User: The target is the response regulatory domain of Staphylococcus aureus LytR: KALIIDDEPLARNELTYLLNEIGGFEEINEAENVKETLEALLINQYDIIFLDVNLMDENGIELGAKIQKMKEPPAIIFATAHDQYAVQAFELNATDYILKPFGQKRIEQAVNKVR

The starting design is a 93-residue minibinder: SDEEDYTDEESVAFIEEELDEFDALRAAGAVDEEYLRRLATRLRRLAKGRPKIRRIIKGVEEFADTDDDQVHRILADVLRRAARHLRRRIRNR

Computed backbone of the complex, before any changes:
């Protein structure tokens, strides 16, 4: 089960398409802001989340820090257009940090780290 | 087992009472891990036959060690929505 967190519909659609091409996901859910993300995490369990750093109302790094405080946090893969947050992602123990634009091969590599 | 045969009416009343306490504690800045773990324990009584409540209990447990008012506000909203869902079910019987 995966959660895609990005406030841009086209970015969410592209990643959903790529994850479906890779296969192996029971369910792919989406969120476009911090509230929807926390609501989804409160009522569902996810193995993996894809998190954009640029969210309209909060830095995705800060959201990632909240998520890592969960008792059993999901694997966090950052997927963003910005390269300057890689150190912070590493400090949060993110599973991977992927720059947009991304292709199927790069996404599959990141997913395989969660297996 | 701490799960019991609560009616929908009893479950709504239970959740609303818990929300009153939760909202008061949030306003006072007094929500802590101990309270959230007790909340999860109390809500477990309602879980029989209510998979949405069971999911919420798990969420409370996952975030019990989080000292973040945004997280607490959203939890309260999720509980409020659960109570509204049960009220609709009662009305539609």

Where do they meet?

Reply: Binder helices 3 and 4 cover a hydrophobic patch formed by target L38, L41, L42 and M70, using F63, V71, I74 and L75. Around it, binder D68 and R81 form salt bridges with target K66 and E39, respectively, and binder E62 hydrogen-bonds to the target loop carrying K71 and E72. All structures and binding outcomes here are computed, not measured.

User: Take the best design so far as the parent sequence for each candidate. Should K58Q+T66W+L75T be avoided?

Reply: Yes, predicted binding drops sharply. In the parent sequence, binder K58 rests against target Q45, loop residue T66 grazes target K69, and L75 sits on target L42. The candidate has no reliable placement, so its contacts are unknown. A bulky tryptophan or a loss of hydrophobic cover could be responsible, but the swaps cannot be separated.

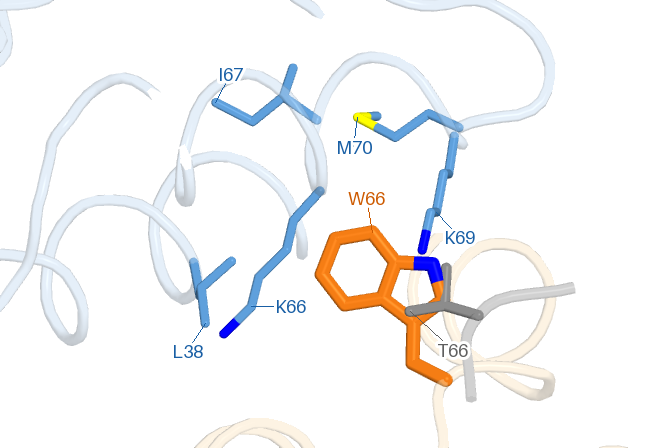
T66W near target L38, K66, K69 and M70, with the old side chain gray, the new one orange and target residues blue. Here and below, any dashes link polar atoms that lie close in one sampled model; the text goes by what most predictions agree on, which may be fewer bonds.

User: Is the binder worse than the parent sequence after E62W?

Reply: Yes, it is predicted to bind far worse. Binder E62, in helix 3, lies against target M70 and hydrogen-bonds to the backbone of target K71 and E72. With tryptophan, no dependable complex emerges, suggesting that a large ring fits poorly against this loop.

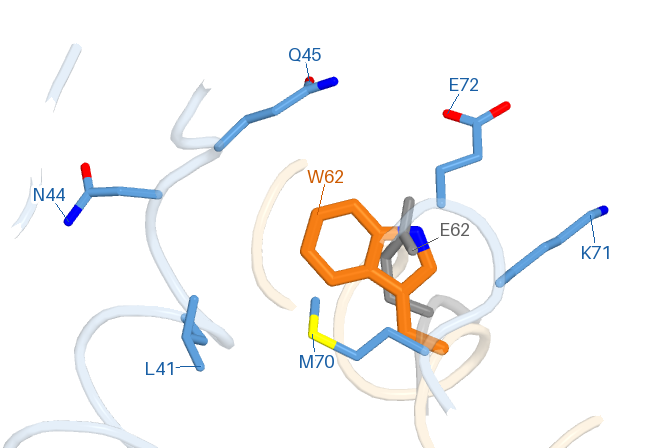
E62W beside target Q45, M70, K71 and E72.

User: Can I order E62Q without worrying about losing binding?

Reply: Yes, binding is expected to improve. The binder's glutamate sits close to target E72, another negative charge. Glutamine is similar in size but neutral, and it keeps the contacts with target M70 and the loop backbone while adding packing and a hydrogen bond to E72. Trading repulsion for a hydrogen bond probably explains the gain. This becomes the parent sequence.

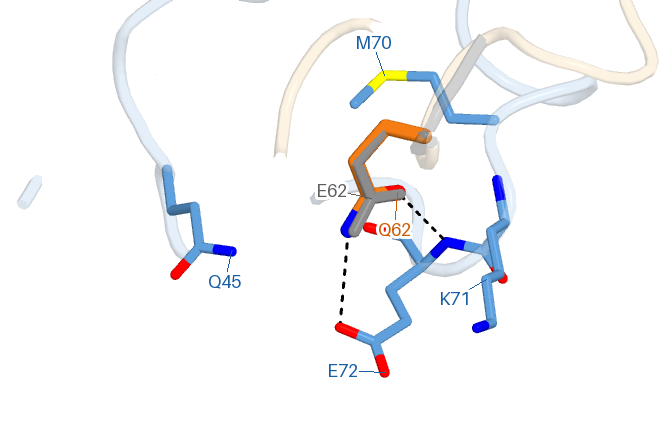
E62Q with target Q45, M70, K71 and E72.

User: My supervisor asks whether the A24E+V71I+R81K version is a better binder than the parent sequence. Is it?

Reply: No, they are on par in the predictions. Binder position 24, in helix 1, has no lasting target contact either way. In helix 4, I71 meets target L38 as valine does, and K81 preserves the salt bridge to target E39. Both interface swaps conserve the chemistry, and the parent sequence stays.

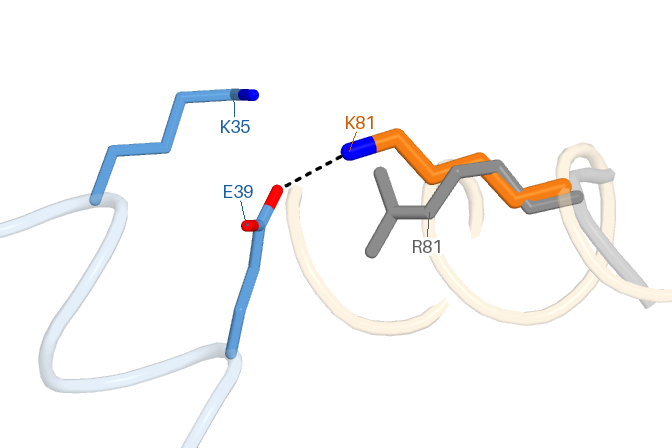
R81K beside target K35 and E39.

User: Should S11A+T66I+Q70E be avoided?

Reply: Not necessarily; the computed effect is neutral. Binder position 11 stays off the interface. I66 lies against target K69 and M70, where threonine only brushes K69. Binder E70, in helix 4, turns a hydrogen bond with target K66 into a salt bridge, but sits near negatively charged target E58. Binder V71 also loses target L38, so gains and losses may cancel. The candidate is not kept.

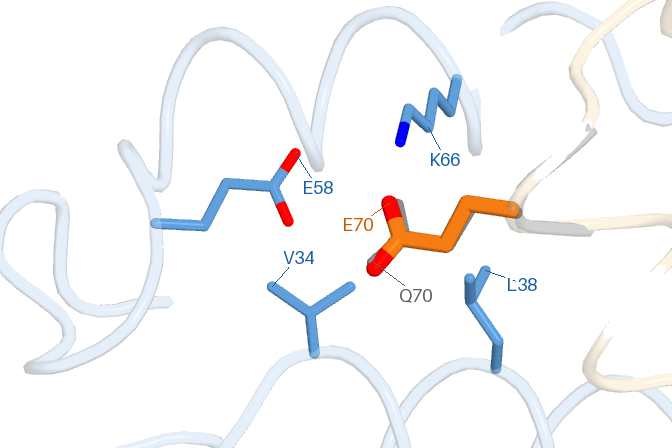
Q70E among target V34, L38, E58 and K66.

User: Does D68Y make a worse binder than the parent sequence?

Reply: Yes, modelled binding is weaker. Binder D68, in a loop, pairs its negative charge with target K66. Tyrosine still touches that lysine but cannot form the salt bridge, and binder Q70 loses its hydrogen bond to it too. Packing alone appears to be a poor substitute for charge here.

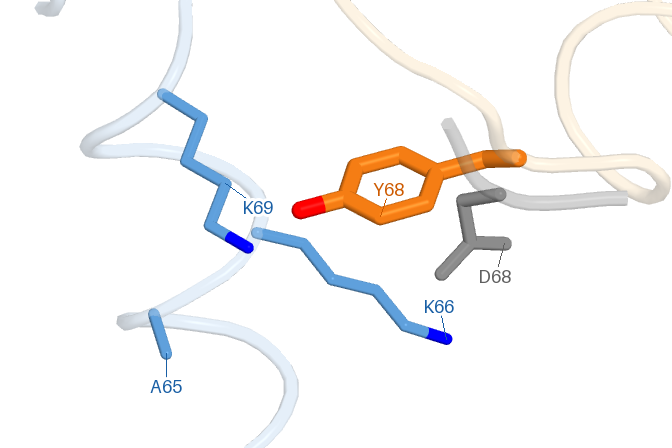
D68Y next to target A65, K66 and K69.

User: Can I order I56V+I74D+R81K without risking binding?

Reply: No, binding is predicted to fall steeply. Binder position 56 only skims target L42 and I43 either way, and K81 still pairs with target E39. Binder I74, in helix 4, spans target K35, L38, E39 and L42. Aspartate there gains a salt bridge to K35 but loses L42 and puts a negative charge near E39. That makes I74D the likeliest cause, though it is not tested alone.

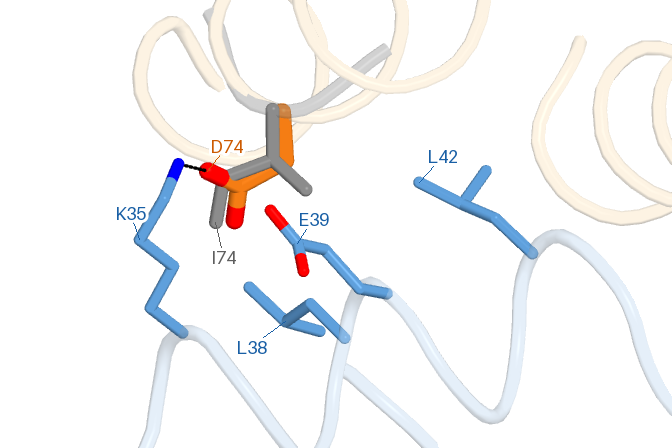
I74D facing target K35, L38, E39 and L42.

User: I need to check E18L+F63M+I74T for my supervisor. Does it beat the parent sequence?

Reply: No, predicted binding is about equal. Binder position 18 remains outside the interface. M63, in helix 3, keeps target L41, L42 and M70 but gives up L38. Binder T74, branched like isoleucine, retains target L38, E39 and L42 while leaving K35, which now pairs with binder D77. That salt bridge may offset the lost packing. The parent sequence is unchanged.

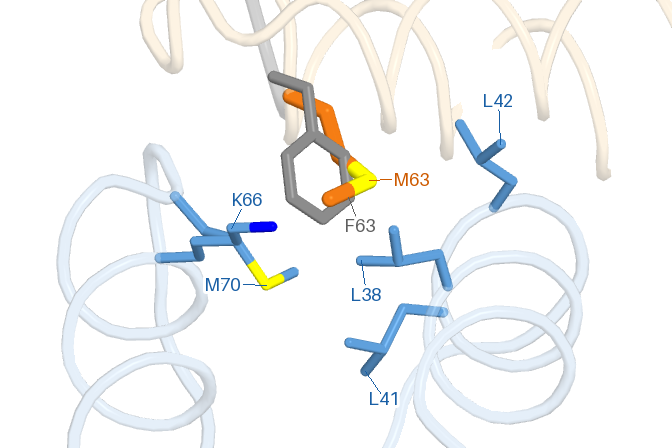
F63M among target L38, L41, L42 and M70.

User: Should I avoid K58R+F63M+R81L?

Reply: Yes, a large loss of binding is predicted. Binder R58 touches target Q45 as lysine does, and M63 again loses target L38. Leucine at binder position 81 removes the salt bridge to target E39 and offers no stable contact in return. Since F63M also appears in a neutral candidate, R81L is a plausible suspect, but the combination may matter.

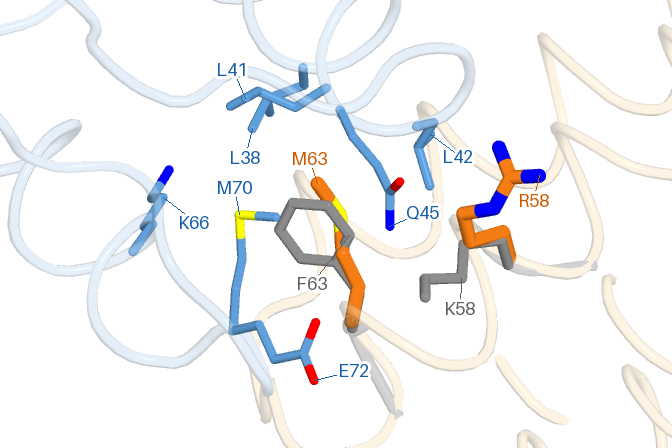
F63M and K58R with target L38, L41, L42, Q45 and M70.

User: Is the binder worse than the parent sequence after V78Y?

Reply: Yes, it is expected to bind much worse. Binder V78, in helix 4, lightly touches target E39, L42 and I43. Tyrosine makes fuller contact with E39 and I43, but binder D77 ends up near the like charge of target E39, and binder Q62 loses a hydrogen bond to target E72. The ring may be shifting how the binder sits.

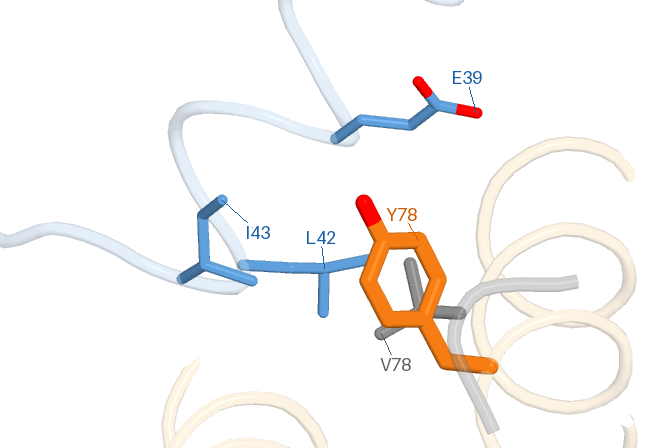
V78Y beside target E39, L42 and I43.

User: Can I order R55N+K58R+Q70E without losing binding?

Reply: Yes, binding is predicted to hold steady. In binder helix 3, N55 still touches target I43 but loses arginine's hydrogen bond to its backbone, while R58 adds bonds to the backbone of target L41 and N44. Binder E70 again pairs with target K66 near the repelling target E58. These exchanges seem to balance, and the parent sequence stays.

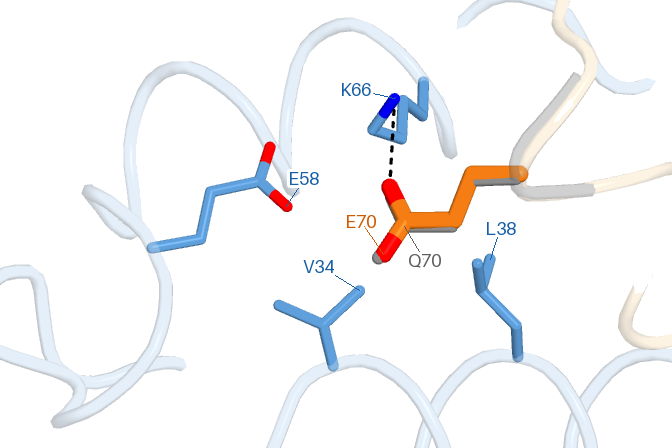
Q70E with target V34, L38, E58 and K66.

User: My supervisor wants to know about I74V. Is that version better than the parent sequence?

Reply: Yes, it is the better binder in the predictions. Valine, one carbon smaller, keeps target L38, E39 and L42 but withdraws from K35, which forms a salt bridge with binder D77. That bridge also appears in the I74D and I74T candidates, so the benefit probably depends on keeping a hydrophobic side chain as well. I74V joins E62Q in the parent sequence.

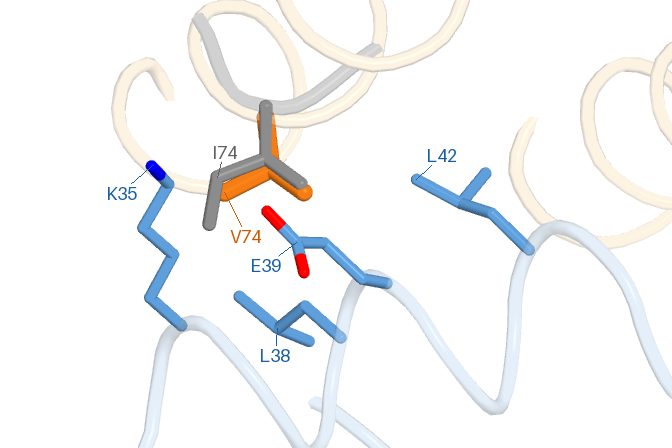
I74V against target K35, L38, E39 and L42.

User: Should V74L be avoided?

Reply: Yes, computed binding drops heavily. Leucine reaches target K35 and loses valine's contact with target L42. Binder D77 no longer pairs with K35, and binder V71 leaves target L38. Leucine branches farther from the backbone than valine, isoleucine or threonine, so shape seems to matter here along with hydrophobicity.

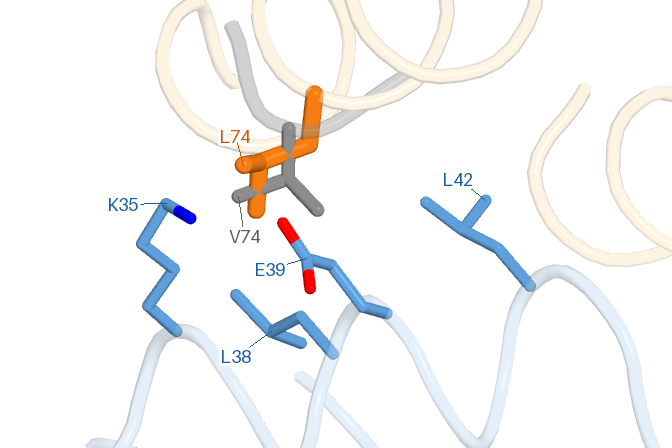
V74L alongside target K35, L38, E39 and L42.

User: Is Q62D+V74Y+L75F a worse binder than the parent sequence?

Reply: Yes, it is predicted to be far worse. In the parent sequence, binder Q62 bonds to target K71 and E72, while binder V74 and L75 share target L42. Aspartate could restore repulsion with E72, and two aromatic rings could crowd the patch. No trustworthy bound structure emerges, so contacts cannot confirm either idea.

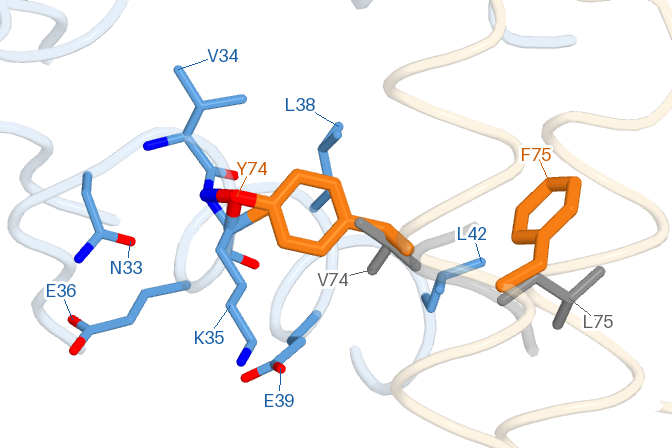
V74Y and L75F near target K35, L38, E39 and L42.

User: Can I order D32T+K52L+E61R without worrying about binding?

Reply: Yes, a slight improvement is expected. Binder K52, in helix 3, has no lasting target contact, whereas leucine settles against target I43, as binder V78 now does too. Binder loop position 32 stays off the target, and position 61 only grazes target K71 either way. Wider hydrophobic cover may help, though no swap is isolated. All three enter the parent sequence.

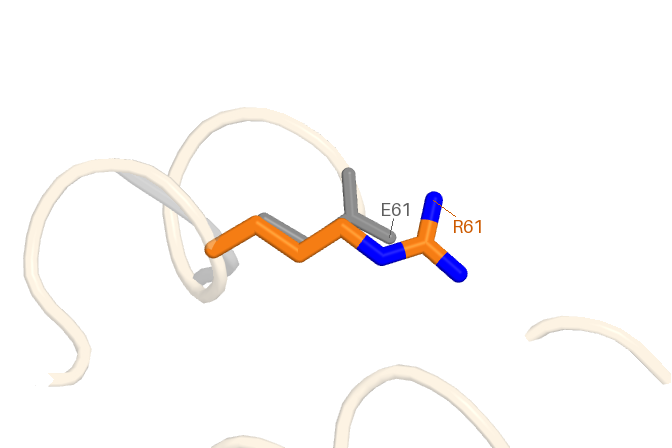
E61R, with no target residue close enough to be drawn.

User: My supervisor asks about K58E+Q70E+A83I. Is it better than the parent sequence?

Reply: Yes, it is predicted to bind better. Binder position 58 just brushes target Q45 before and after, and position 83 makes no stable contact. Binder E70 keeps target L38 and replaces the hydrogen bond to target K66 with a salt bridge. Elsewhere, binder V78 gains target L42, while R81 loses its bridge to target E39. Q70E also occurs in two neutral candidates, so the contacts do not fully explain the gain. All three swaps are carried forward.

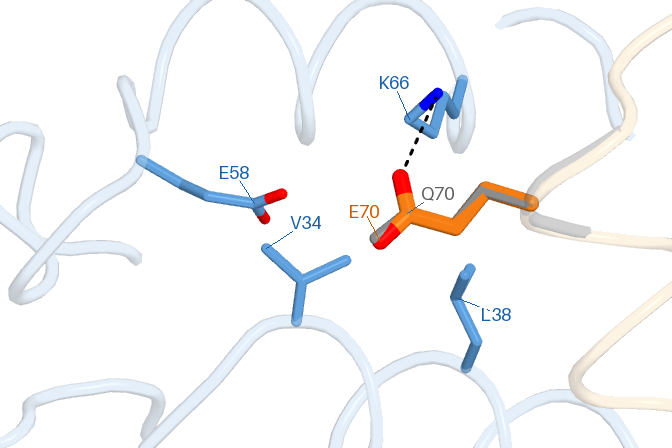
Q70E near target V34, L38, E58 and K66.

User: Which design is best overall?

Reply: It carries D32T+K52L+K58E+E61R+E62Q+Q70E+I74V+A83I and is predicted to bind far better than the start, with a confidently modelled interface. Its sequence is: SDEEDYTDEESVAFIEEELDEFDALRAAGAVTEEYLRRLATRLRRLAKGRPLIRRIIEGVRQFADTDDDEVHRVLADVLRRAIRHLRRRIRNR

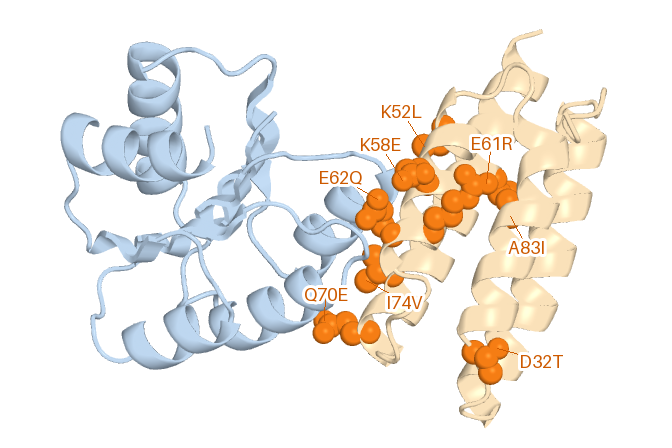
The whole final complex, with the target pale blue, the binder pale orange and side chains that differ from the start as orange spheres.

User: What does this target want from a binder?

Reply: The predictions favor closely fitted hydrophobic side chains at the center: binder F63 on target L41, L42 and M70, and binder V71, V74, L75 and V78 across target L38, L42 and I43. Binder L52 and R55 add cover over I43. Compact valine does best among the residues tried at binder positions 74 and 78.

At the rim, they favor neutral, hydrogen-bonding glutamine at binder position 62, facing target K71 and E72. Acidic side chains suit the helical lysines, with binder D68 and E70 at target K66 and binder D77 at target K35, though only D68 is tested alone.

They disfavor tryptophan at binder position 62, leucine at 74, and tyrosine at 68 or 78. Aspartate at 62 or 74, tyrosine at 74, threonine or phenylalanine at 75, tryptophan at 66 and leucine at 81 also call for caution, although their predicted losses come only from combined swaps.